A minibinder against a calcium-binding protein from Aphanizomenonaceae

The target is a calcium-binding protein from Aphanizomenonaceae, possibly a single domain of it.

Target sequence: MADSQGLGTITNDDTTTNAPLTLTGDANNNILVGGSANDTLIGLGGKDTLTGGLGADKFRFNSSFDGMDTITDFSRTQGDKIELFGTGFNSLVWTDGVSNTLASTVFSMGASANSWTNSIIYNNSSGIVYFDPDALGSGSQIALAQLSPGLNLTNQDFIVSW

The site is mostly loop: N90 to N100, N114 to T117, P133 to G139, and W162, with T105 and V106 contributed by a helix. A 90-residue minibinder meets it mainly through its second and fourth helices.

Starting binder: DKLDRVKRLIKEVGEKYNAPKLVNGLRFSWNVAYRLVKYGEAPDIPKEILDYLEKVARELLEGKLPPNPEASREFHEKMMEIFDRLKAQQ

Backbone model:
């Protein structure tokens, strides 16, 4: 099923059941292609190409070093989410303590952070999602994922796990 | 100093308990306070954050506060109030 060598392609191809699957890459550049189910795609290291397909898919980043990946078909209307594993982001992402939704205080849409609580930035013009370890500080943002420009993402398009 | 003391208390909480939402919230809030102290903005807010974090961490370590979902919810509600005031000042 999974190909752990070189540039591998991992596809959810179970056409008879449409069951959700977790597709996990490796440290190399991987191509992960979901199906019509609600899939979870975990590129891990390397520059990966992630295609969720139909369904409400999760694109999981275990660390700020897992990028930059390309997510070819992120769809807010299908309920796709970017999932952030909190321990891999220096504990600079959080939720409201009840849900798993990224707290609105952590997110900003724009070129850079707009508040000292912002750690996740979506540049609507470029389509790039960034992790910003120092918020309004002068340090560089870290590119996590290339999405389509113009998606108008909000904190609700992100979830945090542990 | 106070930043270092509170960081050590939060580390001890994380070593003692498997409560990732609460521990992550303590760490996140400490990092916001650190950024504010480092860059000198709104000096009363980082003190308020650190005082509250120390209180919560000590209560957890002393067994006076169970690390359950209600404690996490109450912590996050308090911190959201503080962060809302911070955003309004920026």
């Amino acid at each position: 099923m999974a190909d752990s060598q070189g540039l591998g392609t991992i596809t959810n191809d179970d056409t008879t059941t449409n069951a959700p699957l977790t597709l996990t890459g490796d440290a190399n550049n991987n191509i992960l292609v979901g199906g019509s189910a609600n899939d979870t795609l975990i590129g891990l290291g390397g520059k990966d190409t992630l295609t969720g397909g139909l369904g409400a898919d999760k694109f999981r980043f275990n660390s700020s070093f897992d990028g930059m990946d390309t997510i070819t078909d992120f769809s807010r209307t299908q309920g796709d989410k970017i999932e952030l594993f909190g321990t891999g982001f220096n504990s600079l992402v959080w939720t409201d303590g009840v849900s798993n939704t990224l707290a609105s205080t952590v997110f900003s849409m724009g070129a850079s952070a707009n508040s000292w609580t912002n750690s996740i930035i979506y540049n609507n013009s470029s389509g790039i999602v960034y992790f910003d370890p120092d918020a309004l500080g002068s340090g560089s943002q870290i590119a996590l994922a290339q999405l389509s420009p113009g998606l108008n993402l909000t904190n609700q398009d992100f979830i945090v796990s542990w | 100093d106070k930043l270092d003391r509170v960081k050590r208390l939060i580390k001890e909480v994380g070593e003692k308990y498997n409560a990732p939402k609460l521990v992550n919230g303590l760490r996140f809030s400490w990092n916001v306070a650190y950024r504010l102290v480092k860059y000198g903005e709104a000096p009363d807010i980082p003190k308020e954050i650190l005082d509250y974090l120390e209180k919560v961490a000590r209560e957890l370590l002393e067994g006076k506060l169970p690390p359950n979902p209600e404690a996490s919810r109450e912590f996050h509600e308090k911190m959201m109030e503080i962060f809302d005031r911070l955003k309004a000042q920026q």

Nothing here has been measured; every structure and every effect on binding is predicted.

Trial 1. Introduced into the binder, K21->R and H76->F give a lower predicted affinity. In helix 2, K21 hydrogen-bonds to the target's N100 and the backbone of V98 and S99; of those bonds, arginine keeps only S99. In helix 4, phenylalanine stays against the target's W94 but leaves D96 and G97 for T117. Both changes may loosen the hold on this loop, and neither is kept.

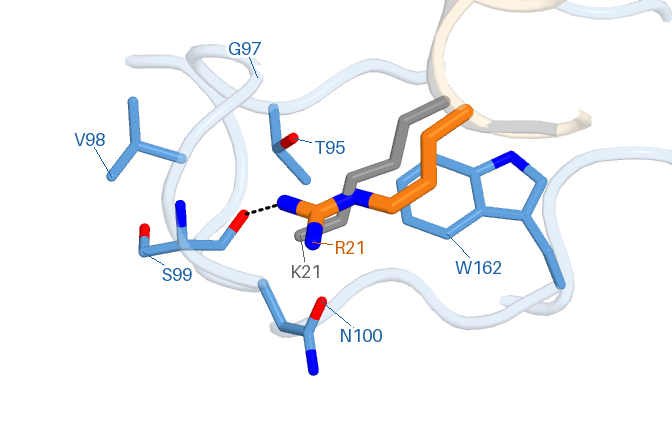
K21->R near target V98, S99, N100 and W162, with the old side chain gray, the new one orange and target residues blue. Each close-up shows one of several predicted models, with close polar atoms joined by dashes; the text counts only contacts that most of the models share.

Trial 2. Binding is evaluated for N24->Q and F83->H, which hurt it in the model. The longer amide at 24 trades hydrogen bonds to the target's S91 and V93 backbone for one to W162, and binder K21 loses its backbone bonds. Histidine at 83 leaves target W94 and T117 for W116. Asparagine's shorter reach may suit this loop better. Both mutations are dropped.

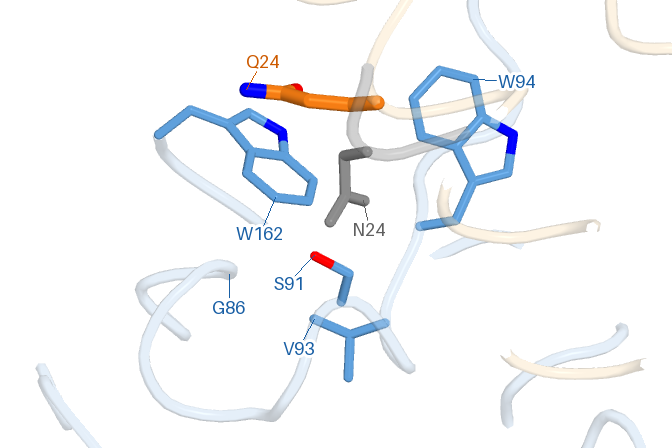
N24->Q beside target S91, V93, W94 and W162.

Trial 3. The complex with the N31->H, E74->K variant is predicted to be tighter than with the best design so far. Histidine keeps the helix 2 contact with target L92 and adds a hydrogen bond to the N90 backbone, while binder Y39 gains one to the target's S138 backbone. Position 74 makes no steady contact before or after. The histidine is the more obvious explanation, though it is not tested alone. Both are carried forward.

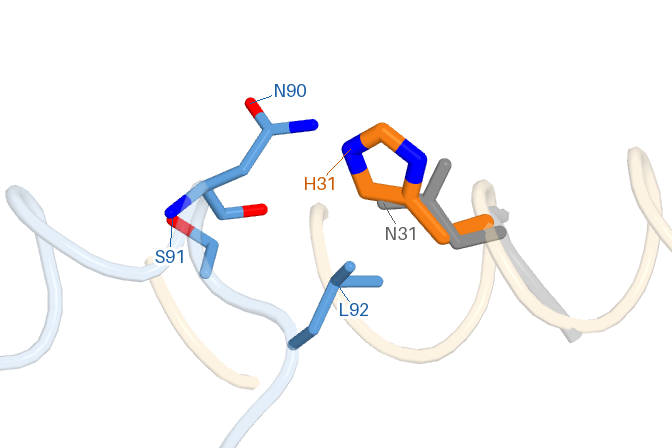
N31->H beside target N90, S91 and L92.

Trial 4. If R35->I and E41->M are applied, predicted binding falls sharply, and the binder can no longer be placed reliably. R35, in helix 2, hydrogen-bonds to the target's S119 and the backbone of W116 and P133, and lies against D134. The binder's loop residue E41 touches target W116. Isoleucine has neither a charge nor a side-chain donor, which probably matters among these polar groups. The pair is discarded.

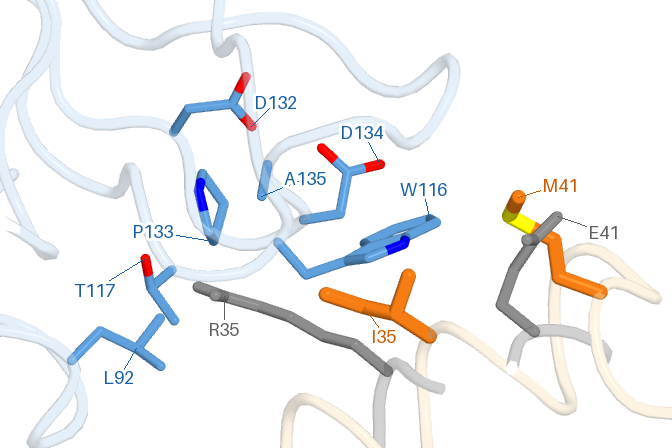
R35->I and E41->M, with target W116, P133, D134 and A135.

Trial 5. Here is what N24->T and R73->L do: they greatly lower predicted affinity and leave the binding mode uncertain. N24 bridges the target's S91 and V93 backbone, while R73 in helix 4 rests against target V98. Threonine is shorter and branched, so it may not reach the same partners, but the leucine could also contribute. Neither stays.

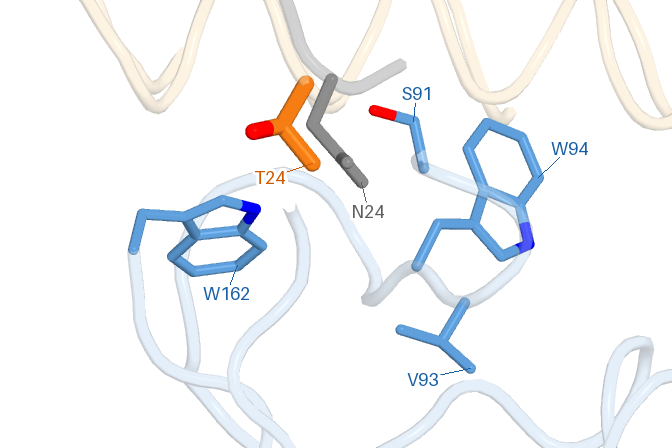
N24->T laid onto the earlier design's pose, with target S91, V93, W94 and W162.

Trial 6. With G14->A and H76->F, the computed affinity is compromised. Position 14, in helix 1, has no steady target contact either way. Phenylalanine this time keeps histidine's neighbours, target W94, D96 and G97, but binder S72 loses its hydrogen bond to the G97 backbone. Both variants carrying F76 fare worse, hinting that a polar ring suits this spot. The best design so far stands.

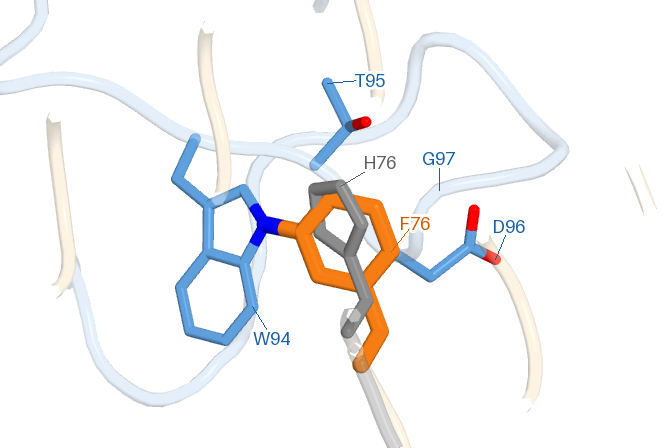
H76->F beside target W94, D96 and G97.

Trial 7. The mutations R27->E and R73->K help predicted binding. Arginine at 27, in helix 2, merely lies against the target's S91, whereas glutamate accepts a hydrogen bond from it, apparently taking over from binder N24. Lysine at 73 preserves the contact with target V98, and binder F28 gains one with V93. A carboxylate is a good partner for a serine hydroxyl, although the credit cannot be divided. Both are kept.

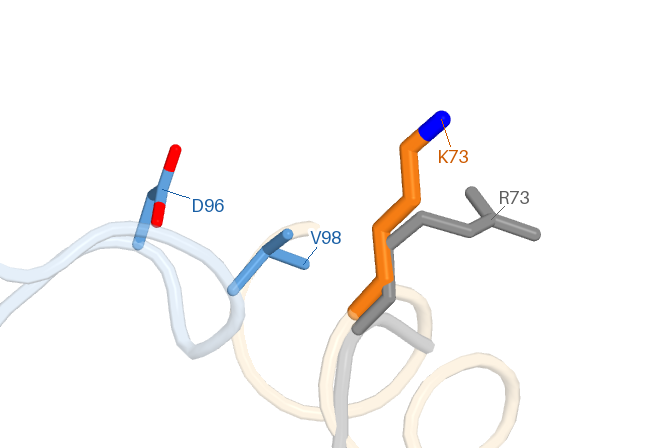
R73->K beside target D96 and V98.

Trial 8. The L36->Y, Q90->L variant is expected to bind far less tightly than the best design so far. Tyrosine at 36 touches the target's W116 just as leucine does. The binder's terminal Q90 hydrogen-bonds to the backbone of target N114 and W116, whereas leucine there makes no steady contact. Losing that polar anchor is the likelier cause, and the pair is set aside.

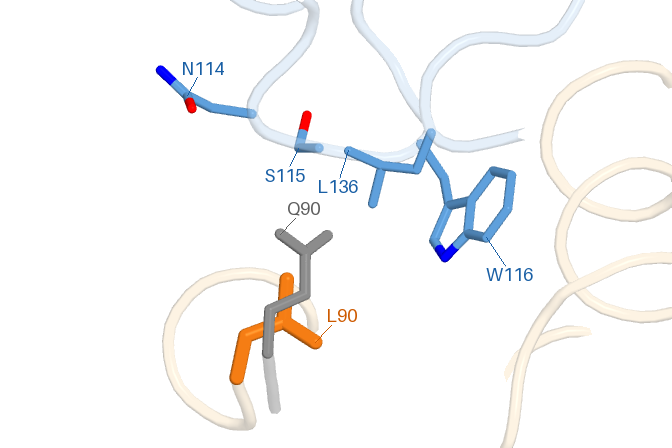
Q90->L near target N114, S115 and W116.

Trial 9. Applying K73->H and F83->M sends computed binding steeply down. Histidine gives up the target's V98 and only grazes W94 and D96. Methionine keeps target T117 but, like histidine at 83 earlier, exchanges W94 for W116. The phenyl ring may be what holds this part of helix 4 against W94. Neither mutation is retained.

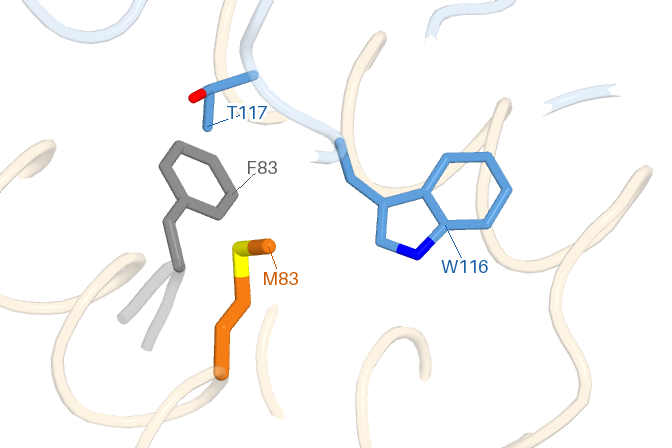
F83->M with target W116 and T117, the old binder laid onto the new pose.

Trial 10. Together, R35->K and P69->T raise predicted affinity. Lysine keeps the positive charge beside the target's D134 and the hydrogen bond to the W116 backbone, but drops those to P133 and S119. Threonine at 69, in helix 4, reaches target V98, where proline has no steady contact. That addition may account for the gain; the contacts do not show why lysine itself would help. Both go forward.

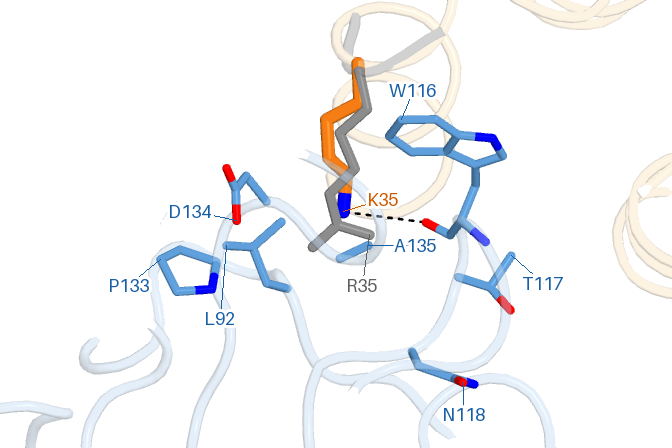
R35->K beside target W116, P133, D134 and A135.

Trial 11. Introducing F28->Q and Q90->V severely compromises predicted affinity, and no trustworthy complex emerges. F28 sits in the middle of the helix 2 face, against the target's L92, V93, W94, V106 and T117. Glutamine is a poor chemical match for that largely hydrophobic patch, and valine cannot make the side-chain hydrogen bonds of binder Q90. Either loss could be serious, and both mutations are dropped.

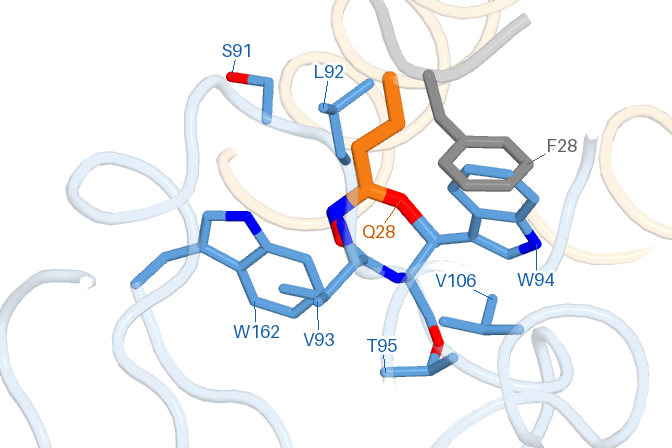
F28->Q among target L92, V93, W94 and V106.

Trial 12. Evaluated together, G25->V and E27->L hurt modelled binding badly. Valine in helix 2 makes fuller contact with the target's W94, which glycine only brushes. Leucine stays beside target S91 but cannot hydrogen-bond to it. Binder K21 and N24 also lose contacts, so the added bulk may be pushing the helix out of position. G25 and E27 remain.

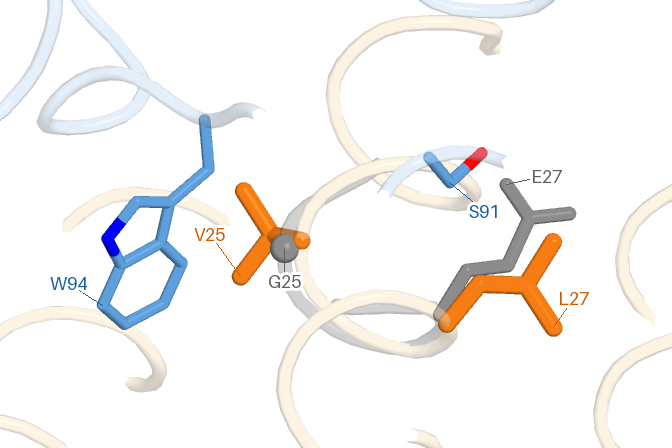
G25->V and E27->L beside target W94 and S91.

Trial 13. The complex with the N24->K, M79->L variant is predicted to be much weaker than with the best design so far. Lysine still touches the target's W162 but loses asparagine's hydrogen bonds to it and to the V93 backbone. Leucine at 79 keeps the helix 4 contact with target W94, although binder M80 loses its own. Again a compact amide seems preferable at 24, and neither change is kept.

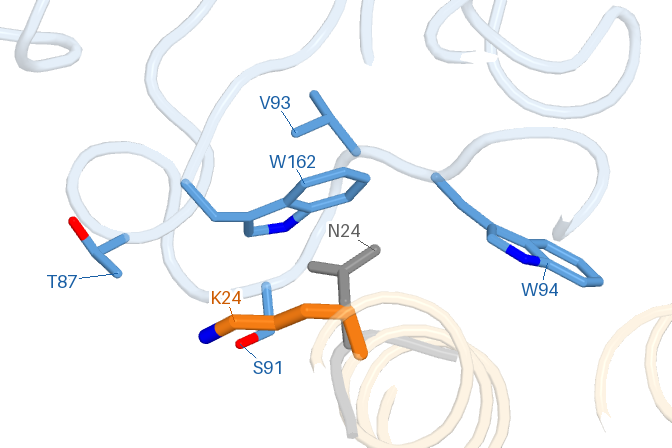
N24->K beside target V93, W94 and W162.

Trial 14. If F28->V and Q90->H are applied, expected binding drops a long way. Valine is hydrophobic but reaches only W94 of the target patch that phenylalanine covers, suggesting that size matters too. Histidine at the binder's terminus finds no steady contact, so polarity alone does not appear to replace glutamine. The pair is discarded.

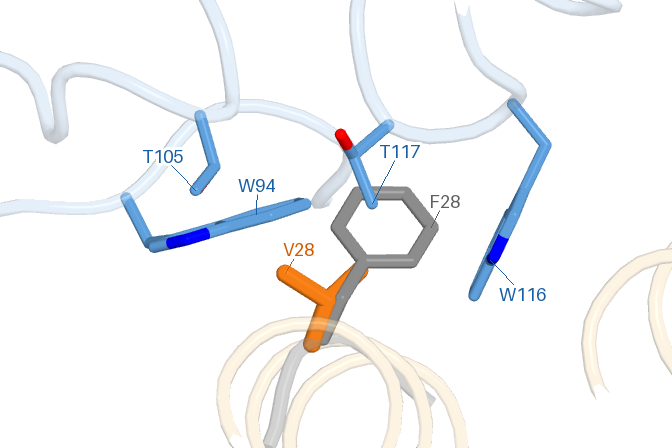
F28->V with target W94, T105, W116 and T117, the old binder laid onto the new pose.

Trial 15. The pair P20->V and N24->D lowers predicted affinity drastically, leaving no dependable placement. Both original binder residues lie against the target's W162. Aspartate has asparagine's shape, but adds a charge and cannot donate a hydrogen bond to the target's V93 backbone. That is a plausible cause, though the loss of proline may also count. Neither stays.

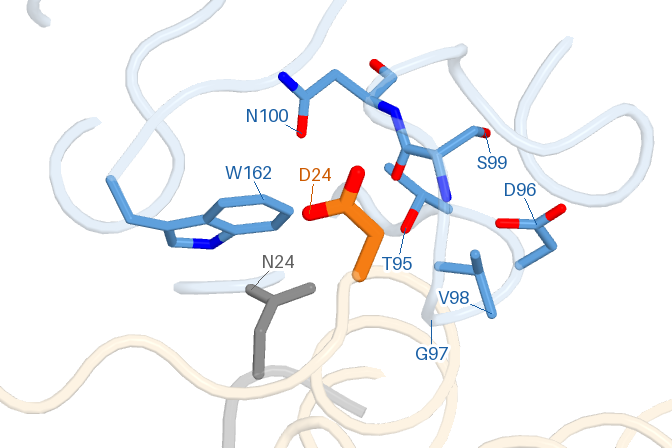
N24->D laid onto the earlier design's pose, with target T95 to N100 and W162.

Trial 16. With K21->P and F83->L, computed affinity is heavily compromised and the binder's position is unresolved. K21 runs along the target's G97, V98 and W162, hydrogen-bonding to N100 and the V98 backbone. Proline cannot make those bonds and may distort helix 2, while leucine removes the ring at 83 that meets target W94. The best design so far is unchanged.

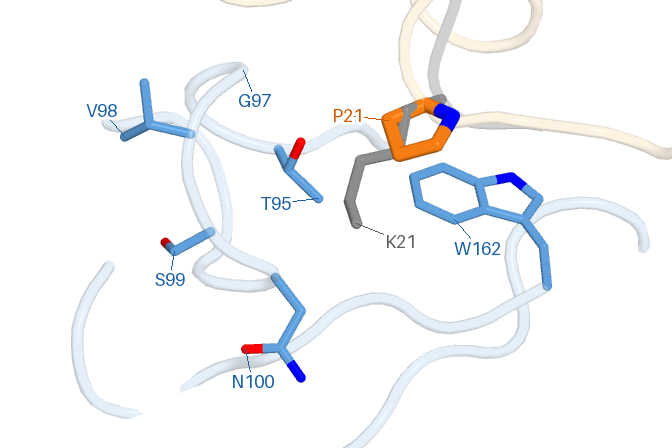
K21->P near target G97, V98, N100 and W162.

Trial 17. Tested together, F28->M and Y39->W hurt predicted binding greatly, with no convincing arrangement of the complex. Flexible methionine may cover the patch around the target's W94 less well than a flat ring. Y39, in helix 2, lies against target W116 and G137 and hydrogen-bonds to D134 and the S138 backbone; tryptophan is bulkier and lacks its hydroxyl. Both are dropped.

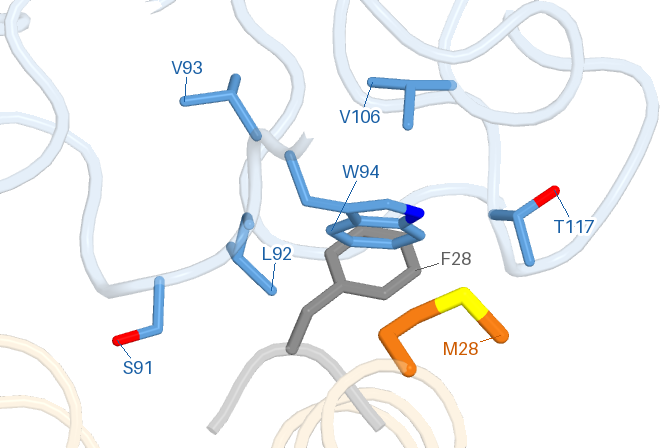
F28->M among target L92, V93, W94, V106 and T117.

Trial 18. The H31->T, Y39->H variant is expected to bind less tightly than the best design so far. Threonine keeps the target's L92 but loses the bond to the N90 backbone. Histidine at 39 keeps only target W116, giving up D134, G137 and S138. Both replacements are probably too short to reach those partners, and neither is retained.

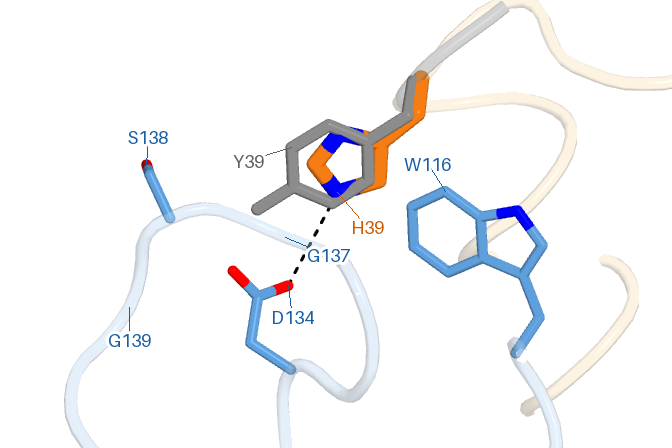
Y39->H near target W116, D134, G137 and S138.

The overall best is the design from trial 10, carrying R27->E, N31->H, R35->K, P69->T, R73->K and E74->K. It is predicted to bind far better than the starting design, with a confidently modelled interface.

Final binder: DKLDRVKRLIKEVGEKYNAPKLVNGLEFSWHVAYKLVKYGEAPDIPKEILDYLEKVARELLEGKLPPNTEASKKFHEKMMEIFDRLKAQQ

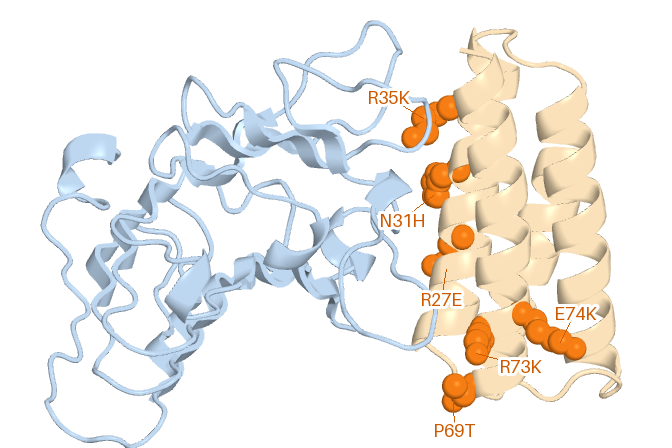
The final complex, with the target pale blue, the binder pale orange and side chains that differ from the start as orange spheres.

Since the mutations come in pairs, each preference is an inference. The predictions favor a hydrophobic centre, with binder F28 and F83 against the target's W94 and T117, supported by M79 and M80. Around it they favor polar side chains of the right reach. On the binder, that means lysine at 21 for target V98 and N100, asparagine at 24 for V93 and W162, glutamate at 27 for S91, and histidine at 31 for N90. Binder H76, K73 and T69 line the target's W94 to V98 stretch.

Around the target's W116 and D134, the predictions favor a long, positive side chain at binder position 35, tyrosine at 39 and glutamine at 90. They disfavor giving up either phenylalanine, replacing N24, adding bulk at 25, or putting purely hydrophobic side chains where the binder hydrogen-bonds to the target's loops.